# DUF4871 minibinder: interface notes

The target was a DUF4871 domain-containing protein from Bacillaceae; DUF marks a domain of unknown function. The binder was a 93-residue minibinder built around three helices.

Target sequence: MKRWLAFLPVLLILLTSCNGDGQAVTKQVVQKENQAEVSNTFTSGSYKMIGEEERIGFIYSDASAFKVGEPNKYMWHLWGDEDELDGSLKVIGTHQETNEEIVVFESDELAGPHNGADAHIPSTMQLPSIGIWELDAYVGEEFFGTVVVEVM

Starting binder sequence: MTLKEKIEEELEKLIKLMEKIQKAEKKGKIMTDEEMKELEKIIKKIEKLLKELGKSPEDVEAFRDMVDDFVWQPQQYPDGLDPLKEELLSVVD

The predicted pose of the binder on its target:
């Protein structure tokens, strides 16, 4: 086996060179696709959540699935540094196809650690139309992360 | 009024609001944004008073967690708040 094979993995992925070529496009496309696709689910504490593991999510189940114009409860969970988590949560929803934008939820100051997250806050949310919605979360007016959901 | 008595007064307000929310939700009416803001306001007031009483950060967080778990998991409290109420009122001890 040749020693040059050990260099190939390092060259291809983790260094992320060739930003002007397909690798840069691939990174941008992957980020767009992750924001455009319904977020993955993950487990934290004893709960299943939808979002980005170790960054942002809320407790989500078939019982709380989004249905047009039906409000439900969603407990947001955030992982970050004290500086990132110092403030209130504001969630802006954007409909993927129509670009309709609404303020979905605004809180007062985030609460402390819960369910393995560094901060949390309960919310009530509803979305007005069928389709894919990007829920952009801001803490203290700074963008924190996105959870993508489907409304039926 | 003592600090402990102030906390107990705010806890009674909190418990009444939580009962109202649970009762409405059993009738299919999810809590409103106004109710969430009122709940948060009372919780933060109690957290501040618990800190002034000398409670540890862990104790203050445990209080907050009890309230938020009830709000998210009301089905775990089929007999209402009675089992949780005693625990909530004991946070001053």
């Amino acid at each position: 086996m040749k020693r040059w094979l050990a260099f190939l993995p390092v060259l291809l992925i983790l260094l992320t060179s060739c930003n002007g070529d397909g690798q840069a496009v691939t990174k941008q496309v992957v980020q767009k696709e992750n924001q455009a696709e319904v977020s993955n689910t993950f487990t934290s504490g004893s709960y299943k959540m939808i979002g980005e593991e170790e960054r942002i999510g809320f407790i989500y189940s078939d019982a709380s699935a989004f249905k047009v114009g039906e409000p439900n409860k969603y407990m947001w969970h955030l992982w970050g540094d004290e500086d990132e988590l110092d403030g209130s949560l504001k969630v802006i929803g954007t409909h993927q196809e129509t670009n309709e934008e609404i303020v979905v939820f605004e809180s007062d100051e985030l609460a402390g650690p819960h369910n393995g997250a560094d901060a949390h806050i309960p919310s009530t949310m509803q979305l007005p139309s069928i389709g894919i919605w990007e829920l952009d979360a801001y803490v203290g007016e700074e963008f924190f992360g996105t959870v993508v959901v489907e409304v039926m | 009024m003592t600090l402990k008595e102030k906390i107990e007064e705010e806890l009674e307000k909190l418990i009444k609001l939580m009962e109202k929310i649970q009762k409405a939700e059993k009738k299919g009416k999810i809590m409103t944004d106004e109710e969430m803001k009122e709940l948060e306001k009372i919780i933060k007031k109690i957290e501040k008073l618990l800190k002034e009483l000398g409670k540890s950060p862990e104790d203050v967080e445990a209080f907050r967690d009890m309230v938020d778990d009830f709000v998210w998991q009301p089905q775990q409290y089929p007999d209402g708040l009675d089992p949780l109420k005693e625990e909530l009122l004991s946070v001053v001890d």

The site on the target combined strand residues N72–M75, V104–E106 and H120–T124 with loop residues P71, S107–A111, P113 and H114. It offered greasy patches (M75, P122), a positive charge at K73, acidic residues at E106, D108 and E109, and two histidines, H114 and H120.

In the starting model, the binder's helix 3 supplied W72, which covered the target's K73 and M75, and D65, D68 and D69, which hydrogen-bonded to the target's histidines. Helix 2 supplied D33, M36 and K44, which reached T124, S123 and the backbone of E109. I30, in the loop between helices 1 and 2, lay against P71, N72 and K73, while E25 on helix 1 formed a salt bridge with K73.

Nothing here was measured at the bench: structures and outcomes alike were computed, and each effect was called from how a structure prediction model rated the interface. Each round was compared with the reference, meaning the best design up to that point.

## The loops flanking the helices

**Round 1** tried the substitution Q76N, in the loop after helix 3. Binding after Q76N was predicted to be worse than that of the reference, which stayed in place. Q76 had only brushed the target's Y47. With N76, the model no longer settled on a reliable placement for the binder. Asparagine keeps the amide but is shorter, so it may have reached Y47 less well, though such a light contact hardly explains the result.

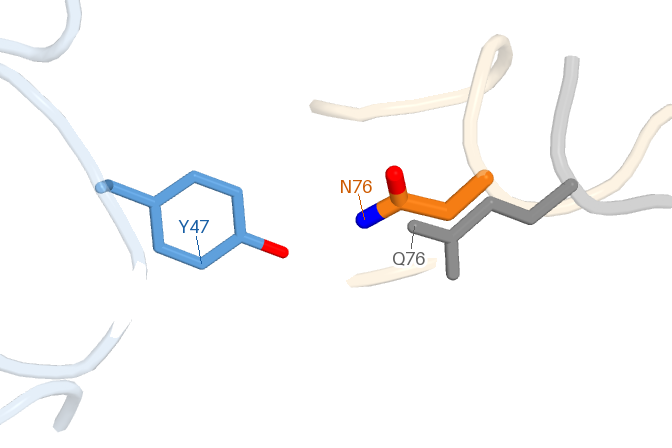
Close-up of Q76N, laid onto the earlier design's pose, with the old side chain in gray, the new one in orange and the target's Y47 in blue. Dashes in these pictures mark polar contacts in a single prediction; the description keeps to bonds found in a majority of the models.

**Round 2** tried M31S, in the loop between helices 1 and 2. Its predicted affinity was flagged down, and the reference was kept. M31 had sat lightly beside the target's K73 and T124; with S31 the modelled placement became unreliable. Serine is smaller and more polar, so a likely cost was the greasy surface that methionine offered there.

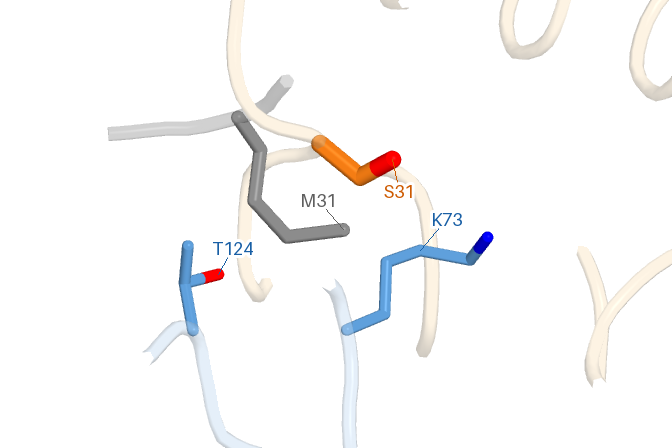
Close-up of M31S beside the target's K73 and T124.

## Helix 3 against the K73–M75 strand

**Round 3** tried W72G, on helix 3. For this binder, W72G was predicted to hinder binding, so W72 remained in the reference. The tryptophan had covered K73 and M75 on the target. Glycine has no side chain to do that, and no dependable pose was obtained. Losing the whole aromatic surface is the probable reason.

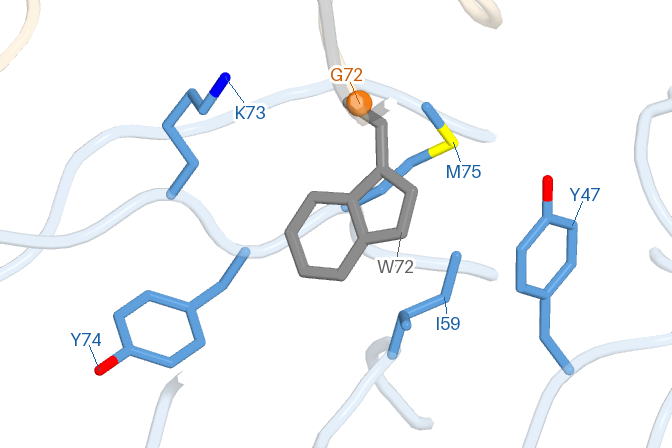
Close-up of W72G, laid onto the earlier design's pose, with the target's Y47, I59, K73, Y74 and M75.

**Round 4** combined I30P, W72Y and D93N. Binding after the three substitutions was predicted to be worse than that of the reference, and none was carried forward. I30 had lain against P71, N72 and K73, W72 against K73 and M75, and D93, in the C-terminal tail, had touched nothing steadily. The model gave no trustworthy pose for the new side chains. Tyrosine keeps an aromatic ring but adds a polar hydroxyl, while proline replaces a greasy loop residue with a rigid one; the round could not tell which change mattered.

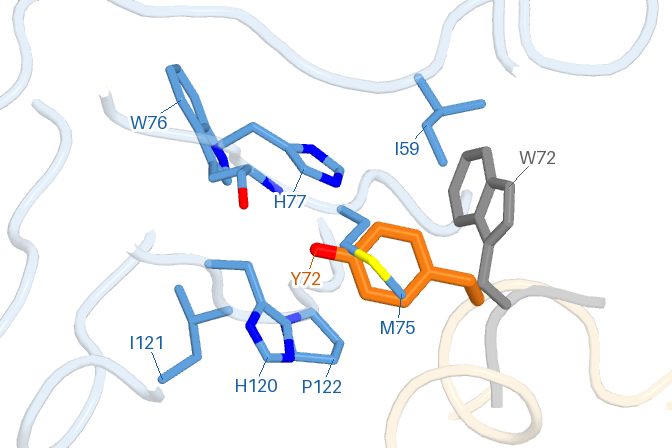
Close-up of W72Y near the target's I59, M75, W76, H77, H120, I121 and P122.

**Round 5** combined D33Q, D68Y, W72F and D93N. Predicted affinity was flagged up, by a large margin, and all four substitutions entered the reference. D33 had hydrogen-bonded to T124; Q33 now did so to that residue's backbone. D68 had hydrogen-bonded to H120, whereas Y68 lay against M75, H114 and P122. F72 covered K73 and M75 as tryptophan had, and added Y74 and P122. Nearby, M31 gained a backbone hydrogen bond to T124, while D69 lost its bond to H114. The larger aromatic contact with greasy target residues plausibly helped, but the four changes were not separated. N93 still touched nothing steadily.

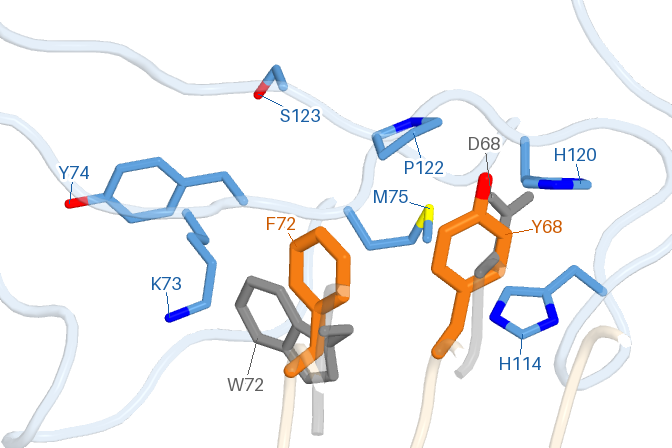
Close-up of W72F and D68Y with the target's K73, Y74, M75, H114, H120, P122 and S123.

## Helix 2 and the binder's own core

**Round 6** combined I30L, Q33M, M36P and K44M. For this binder, the set was predicted to hinder binding strongly, and the reference did not change. I30 had rested on P71 and N72, Q33 had hydrogen-bonded to the backbone of T124, and M36 had covered K73 and P122; K44 had no steady contact at that stage. All of this was lost to an unreliable pose. Proline is a poor fit within a helix, so M36P is a suspect, but the blame cannot be assigned from this round.

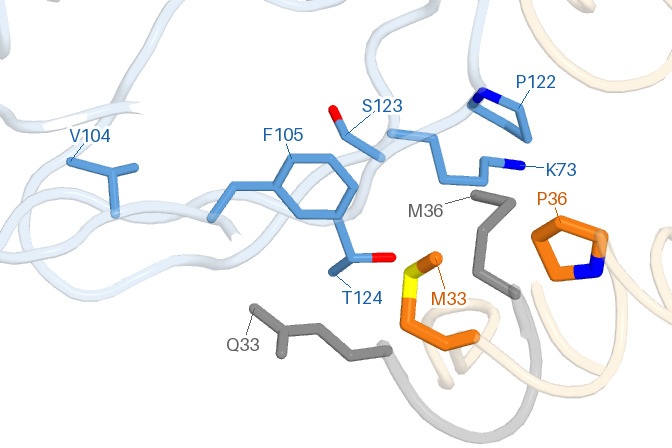
Close-up of Q33M and M36P near the target's K73, V104, F105, P122, S123 and T124.

**Round 7** tried M18L, on helix 1. Binding after M18L was predicted to be better than that of the reference, and L18 was carried forward. Neither side chain touched the target steadily, and the one recorded change was a loss: V71 no longer lay against K73. The contacts therefore do not explain the gain. An effect on how the binder holds itself together is possible, since both residues are greasy but differ in shape.

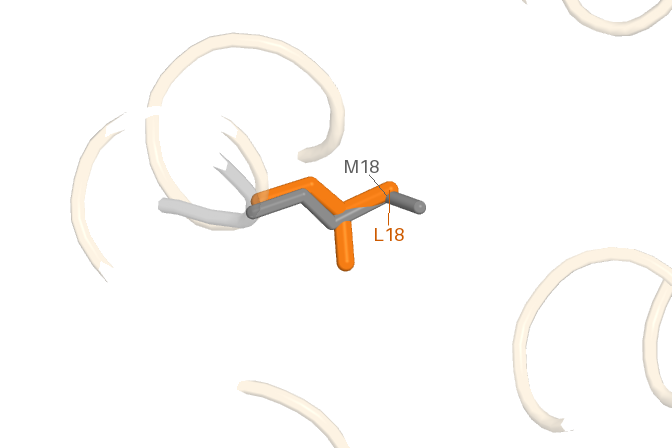
Close-up of M18L, with no target residue close enough to be drawn.

## Helix 3 near P113, and the 30s loop

**Round 8** tried E61Q, on helix 3. Its predicted affinity was flagged far down, and E61 stayed in the reference. E61 had lain against the target's P113; Q61 only skimmed P113 and H114. R64 exchanged its hydrogen bond to the backbone of P113 for one to H120, and Y68 drew away from H114. Glutamine is nearly the same size as glutamate but uncharged. These small shifts do not account for so large a drop.

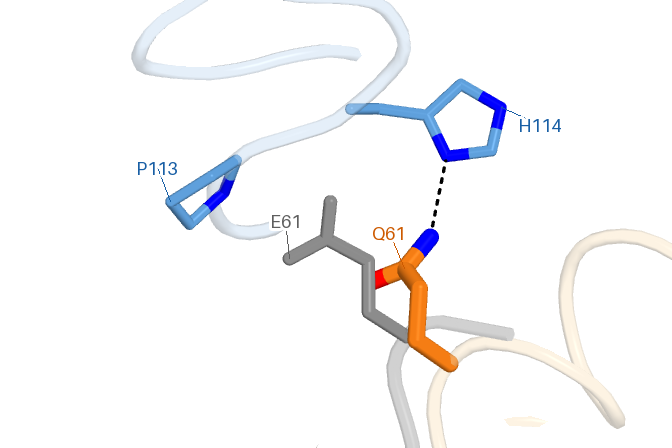
Close-up of E61Q with the target's P113 and H114.

**Round 9** tried T32L, in the loop leading into helix 2. For this binder, T32L was predicted to hinder binding badly, and it was dropped. Both T32 and L32 only grazed the target's T124. Around them, I30 lost its contact with K73 and M36 its contact with S123, while V71 regained K73. The bulkier, greasier leucine may have disturbed its neighbours while gaining no firm contact of its own.

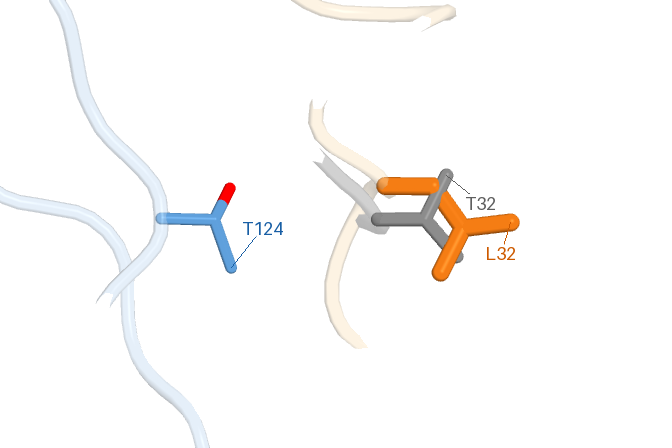
Close-up of T32L beside the target's T124.

## Helix 2 facing E106–D108

**Round 10** combined K37R on helix 2 with M66L and D69S on helix 3. Binding after the three substitutions was predicted to be better than that of the reference, and all were carried forward. K37 had come near E106 alone; R37 also approached S107 and D108, though lightly. Residue 66 touched nothing before or after. D69 gave up a hydrogen bond to Y47, and S69 made no steady contact. Elsewhere, Q33 gained a hydrogen bond to the backbone of V104, and R64 moved from the backbone of P113 to H120. A positive side chain suits the acidic E106 and D108, but this round alone could not credit R37.

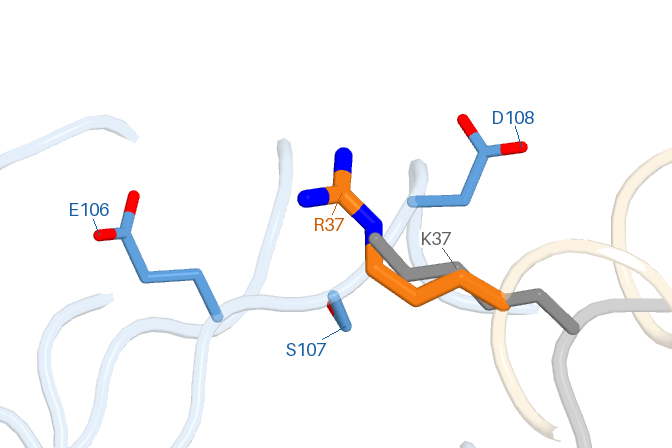
Close-up of K37R with the target's E106, S107 and D108.

**Round 11** tried R37K, returning that one position to lysine. Predicted affinity was flagged down, so the reference kept R37. K37 again neared only E106, without S107 and D108. Both side chains are positive, so charge alone does not separate them; arginine's larger charged group probably served this acidic edge better.

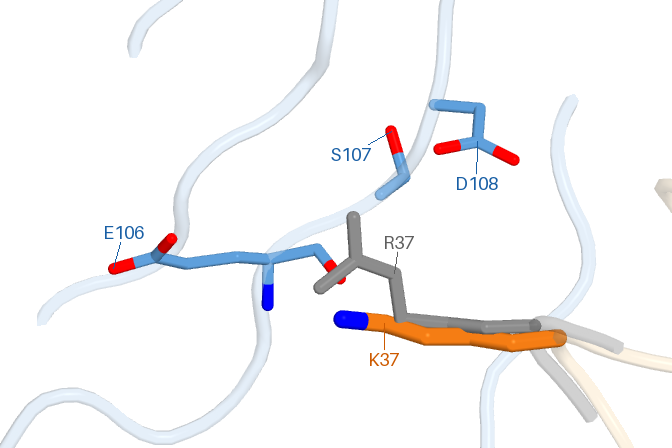
Close-up of R37K with the target's E106, S107 and D108.

**Round 12** tried M31P, in the loop before helix 2. For this binder, M31P was predicted to hinder binding, and M31 stayed. Yet P31 still covered K73 and kept the backbone hydrogen bond to T124. I30 even gained contact with T124, and R37 a salt bridge with D108. The contacts do not explain the drop; proline's rigidity may have cost the loop something they do not show.

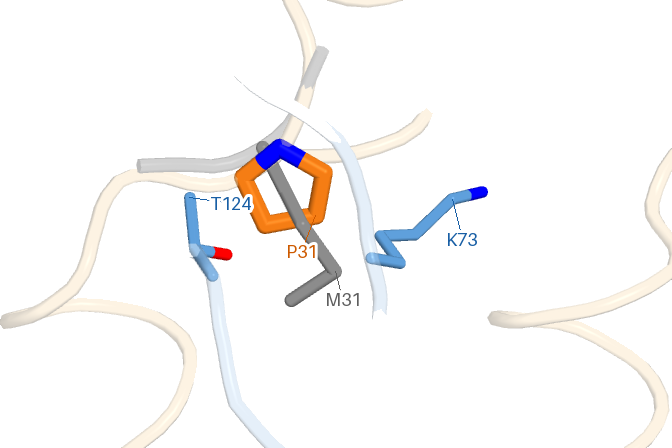
Close-up of M31P beside the target's K73 and T124.

**Round 13** combined M31Y, Q33H and E40L. Binding after them was predicted to be worse than that of the reference, which was retained. Y31 covered N72, K73 and T124 and hydrogen-bonded to N72. H33 lay against F105 and S123 and kept a bond to the backbone of T124, but lost the one to V104. L40 touched A111, I121 and P122, where E40 had touched I121. Meanwhile K44 lost its bond to the backbone of E109, and R64 its bond to H120. Added bulk and grease may not have repaid those lost polar contacts, though the three changes cannot be ranked.

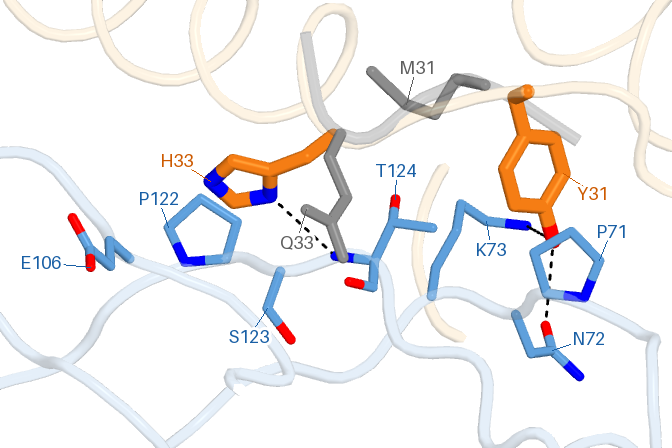
Close-up of Q33H and M31Y with the target's P71, N72, K73, E106, P122, S123 and T124.

## The greasy centre, and the far side of helix 1

**Round 14** combined I30S, K41G, R64N and F72D. Predicted affinity was flagged flat, about level with the reference, and the set was not adopted. The modelled pose, however, was different. S30 now met F105 and S123 and hydrogen-bonded to the backbone of T124, while D72 hydrogen-bonded to Y47, H114 and N115. G41 and N64 made no steady contact, where K41 had touched D108 and R64 had bonded to H120. Because the binder sat differently, the result does not show that the original arrangement tolerates these changes.

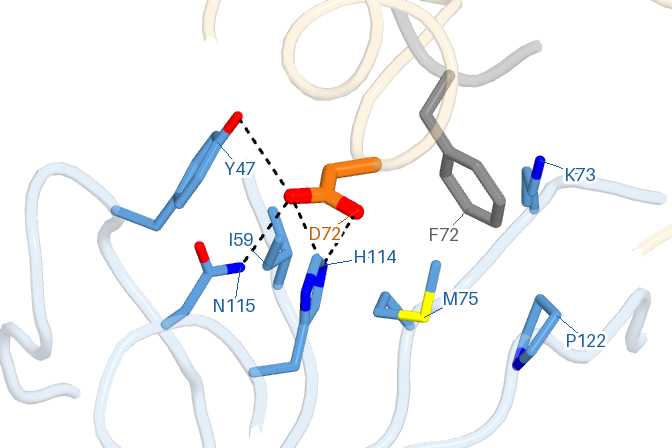
Close-up of F72D with the target's Y47, I59, K73, M75, H114, N115 and P122.

**Round 15** tried E19D, on helix 1. For this binder, E19D was predicted to be roughly binding-neutral, and E19 was kept. Neither residue touched the target steadily. Aspartate keeps the negative charge on a shorter side chain, which fits a small effect at a position away from the interface.

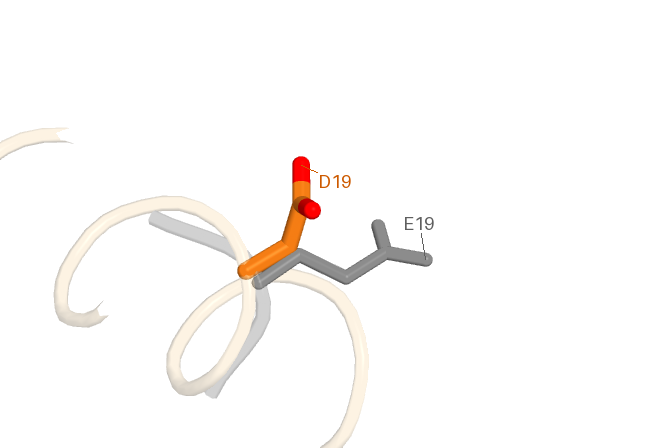
Close-up of E19D, with no target residue close enough to be drawn.

## Back to position 61 and the 30s loop

**Round 16** tried E61K, on helix 3. Binding after E61K was predicted to be better than that of the reference, and K61 was carried forward. In this reference E61 had no steady contact; K61 came lightly near P113 and H114, and E40 gained contact with D108. The charge was reversed, but such faint contacts give only a partial explanation.

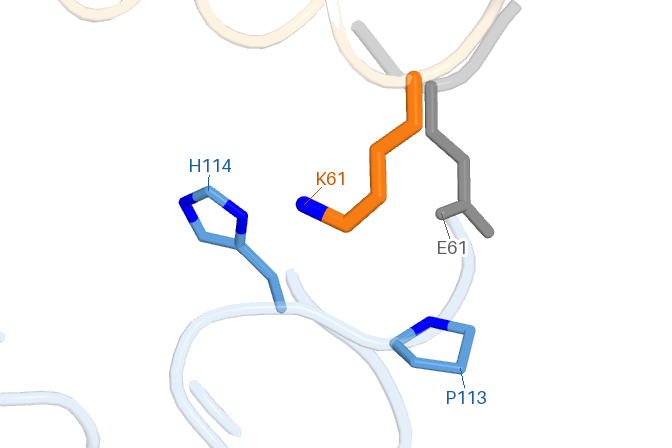
Close-up of E61K with the target's P113 and H114.

**Round 17** tried M31P once more, now alongside K61. Its predicted affinity was flagged down, and M31 stayed in the reference. P31 again kept its contact with K73 and its backbone bond to T124. This time E40 lost D108, and K44 lost its salt bridge with D108. Losing an opposite-charge pairing could have contributed, although that loss was not seen when M31P was tried earlier.

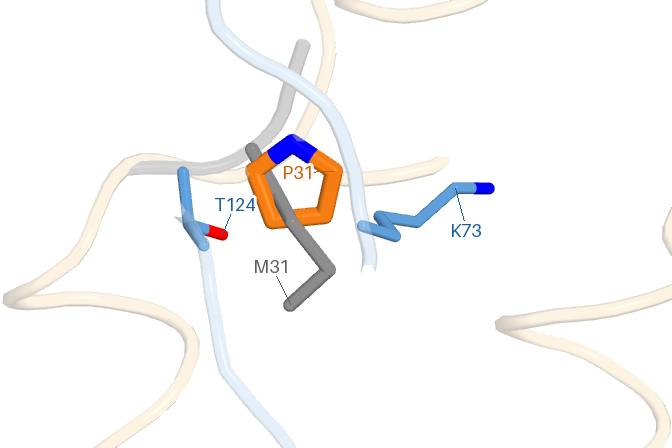
Close-up of M31P beside the target's K73 and T124, in the design carrying K61.

The best design overall was the one from round 16, predicted to be far better than the start, with a confidently modelled interface.

Final binder sequence: MTLKEKIEEELEKLIKLLEKIQKAEKKGKIMTQEEMRELEKIIKKIEKLLKELGKSPEDVKAFRDLVYSFVFQPQQYPDGLDPLKEELLSVVN

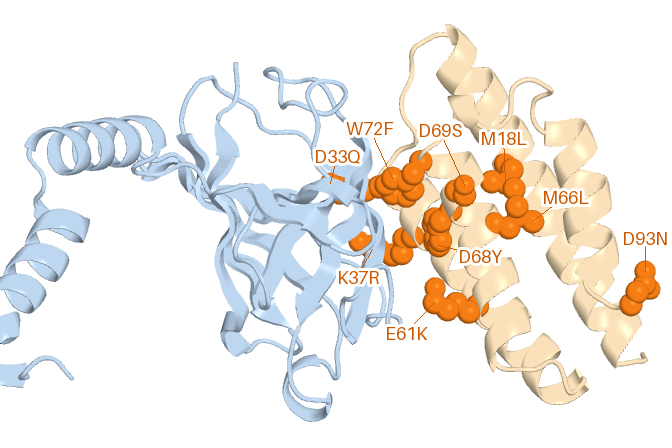
The whole final complex, with the target in pale blue, the binder in pale orange and the side chains that differ from the start as orange spheres.

## What this target wants from a binder

The predictions favor a greasy, aromatic centre over K73, Y74, M75 and P122. F72 and Y68 filled it, though they arrived together with other changes. Glycine at 72 fared worse alone, tyrosine fared worse in a group, and aspartate came with a different pose.

They also favor methionine at 31, beside K73 and T124: serine and proline each lowered the prediction alone, and tyrosine did so in a group. T32 is best left small and polar. I30 and M36 supply further greasy contact, but their replacements were only tested in groups.

Along the acidic edge, arginine at 37 is the best-supported choice, since returning it to lysine was tested alone. K44 complements it by pairing with D108 and the backbone of E109. Q33, bonding to the backbones of V104 and T124, suits the neighbouring strands, although its own contribution was never isolated.

Position 61 calls for caution: lysine helped and glutamine hurt, but in different references. Away from the interface, M18L shows that a residue without target contacts can still matter. The main things to avoid are stripping the greasy centre, stiffening the loop at 31, and trusting a new contact without asking what its neighbours lost.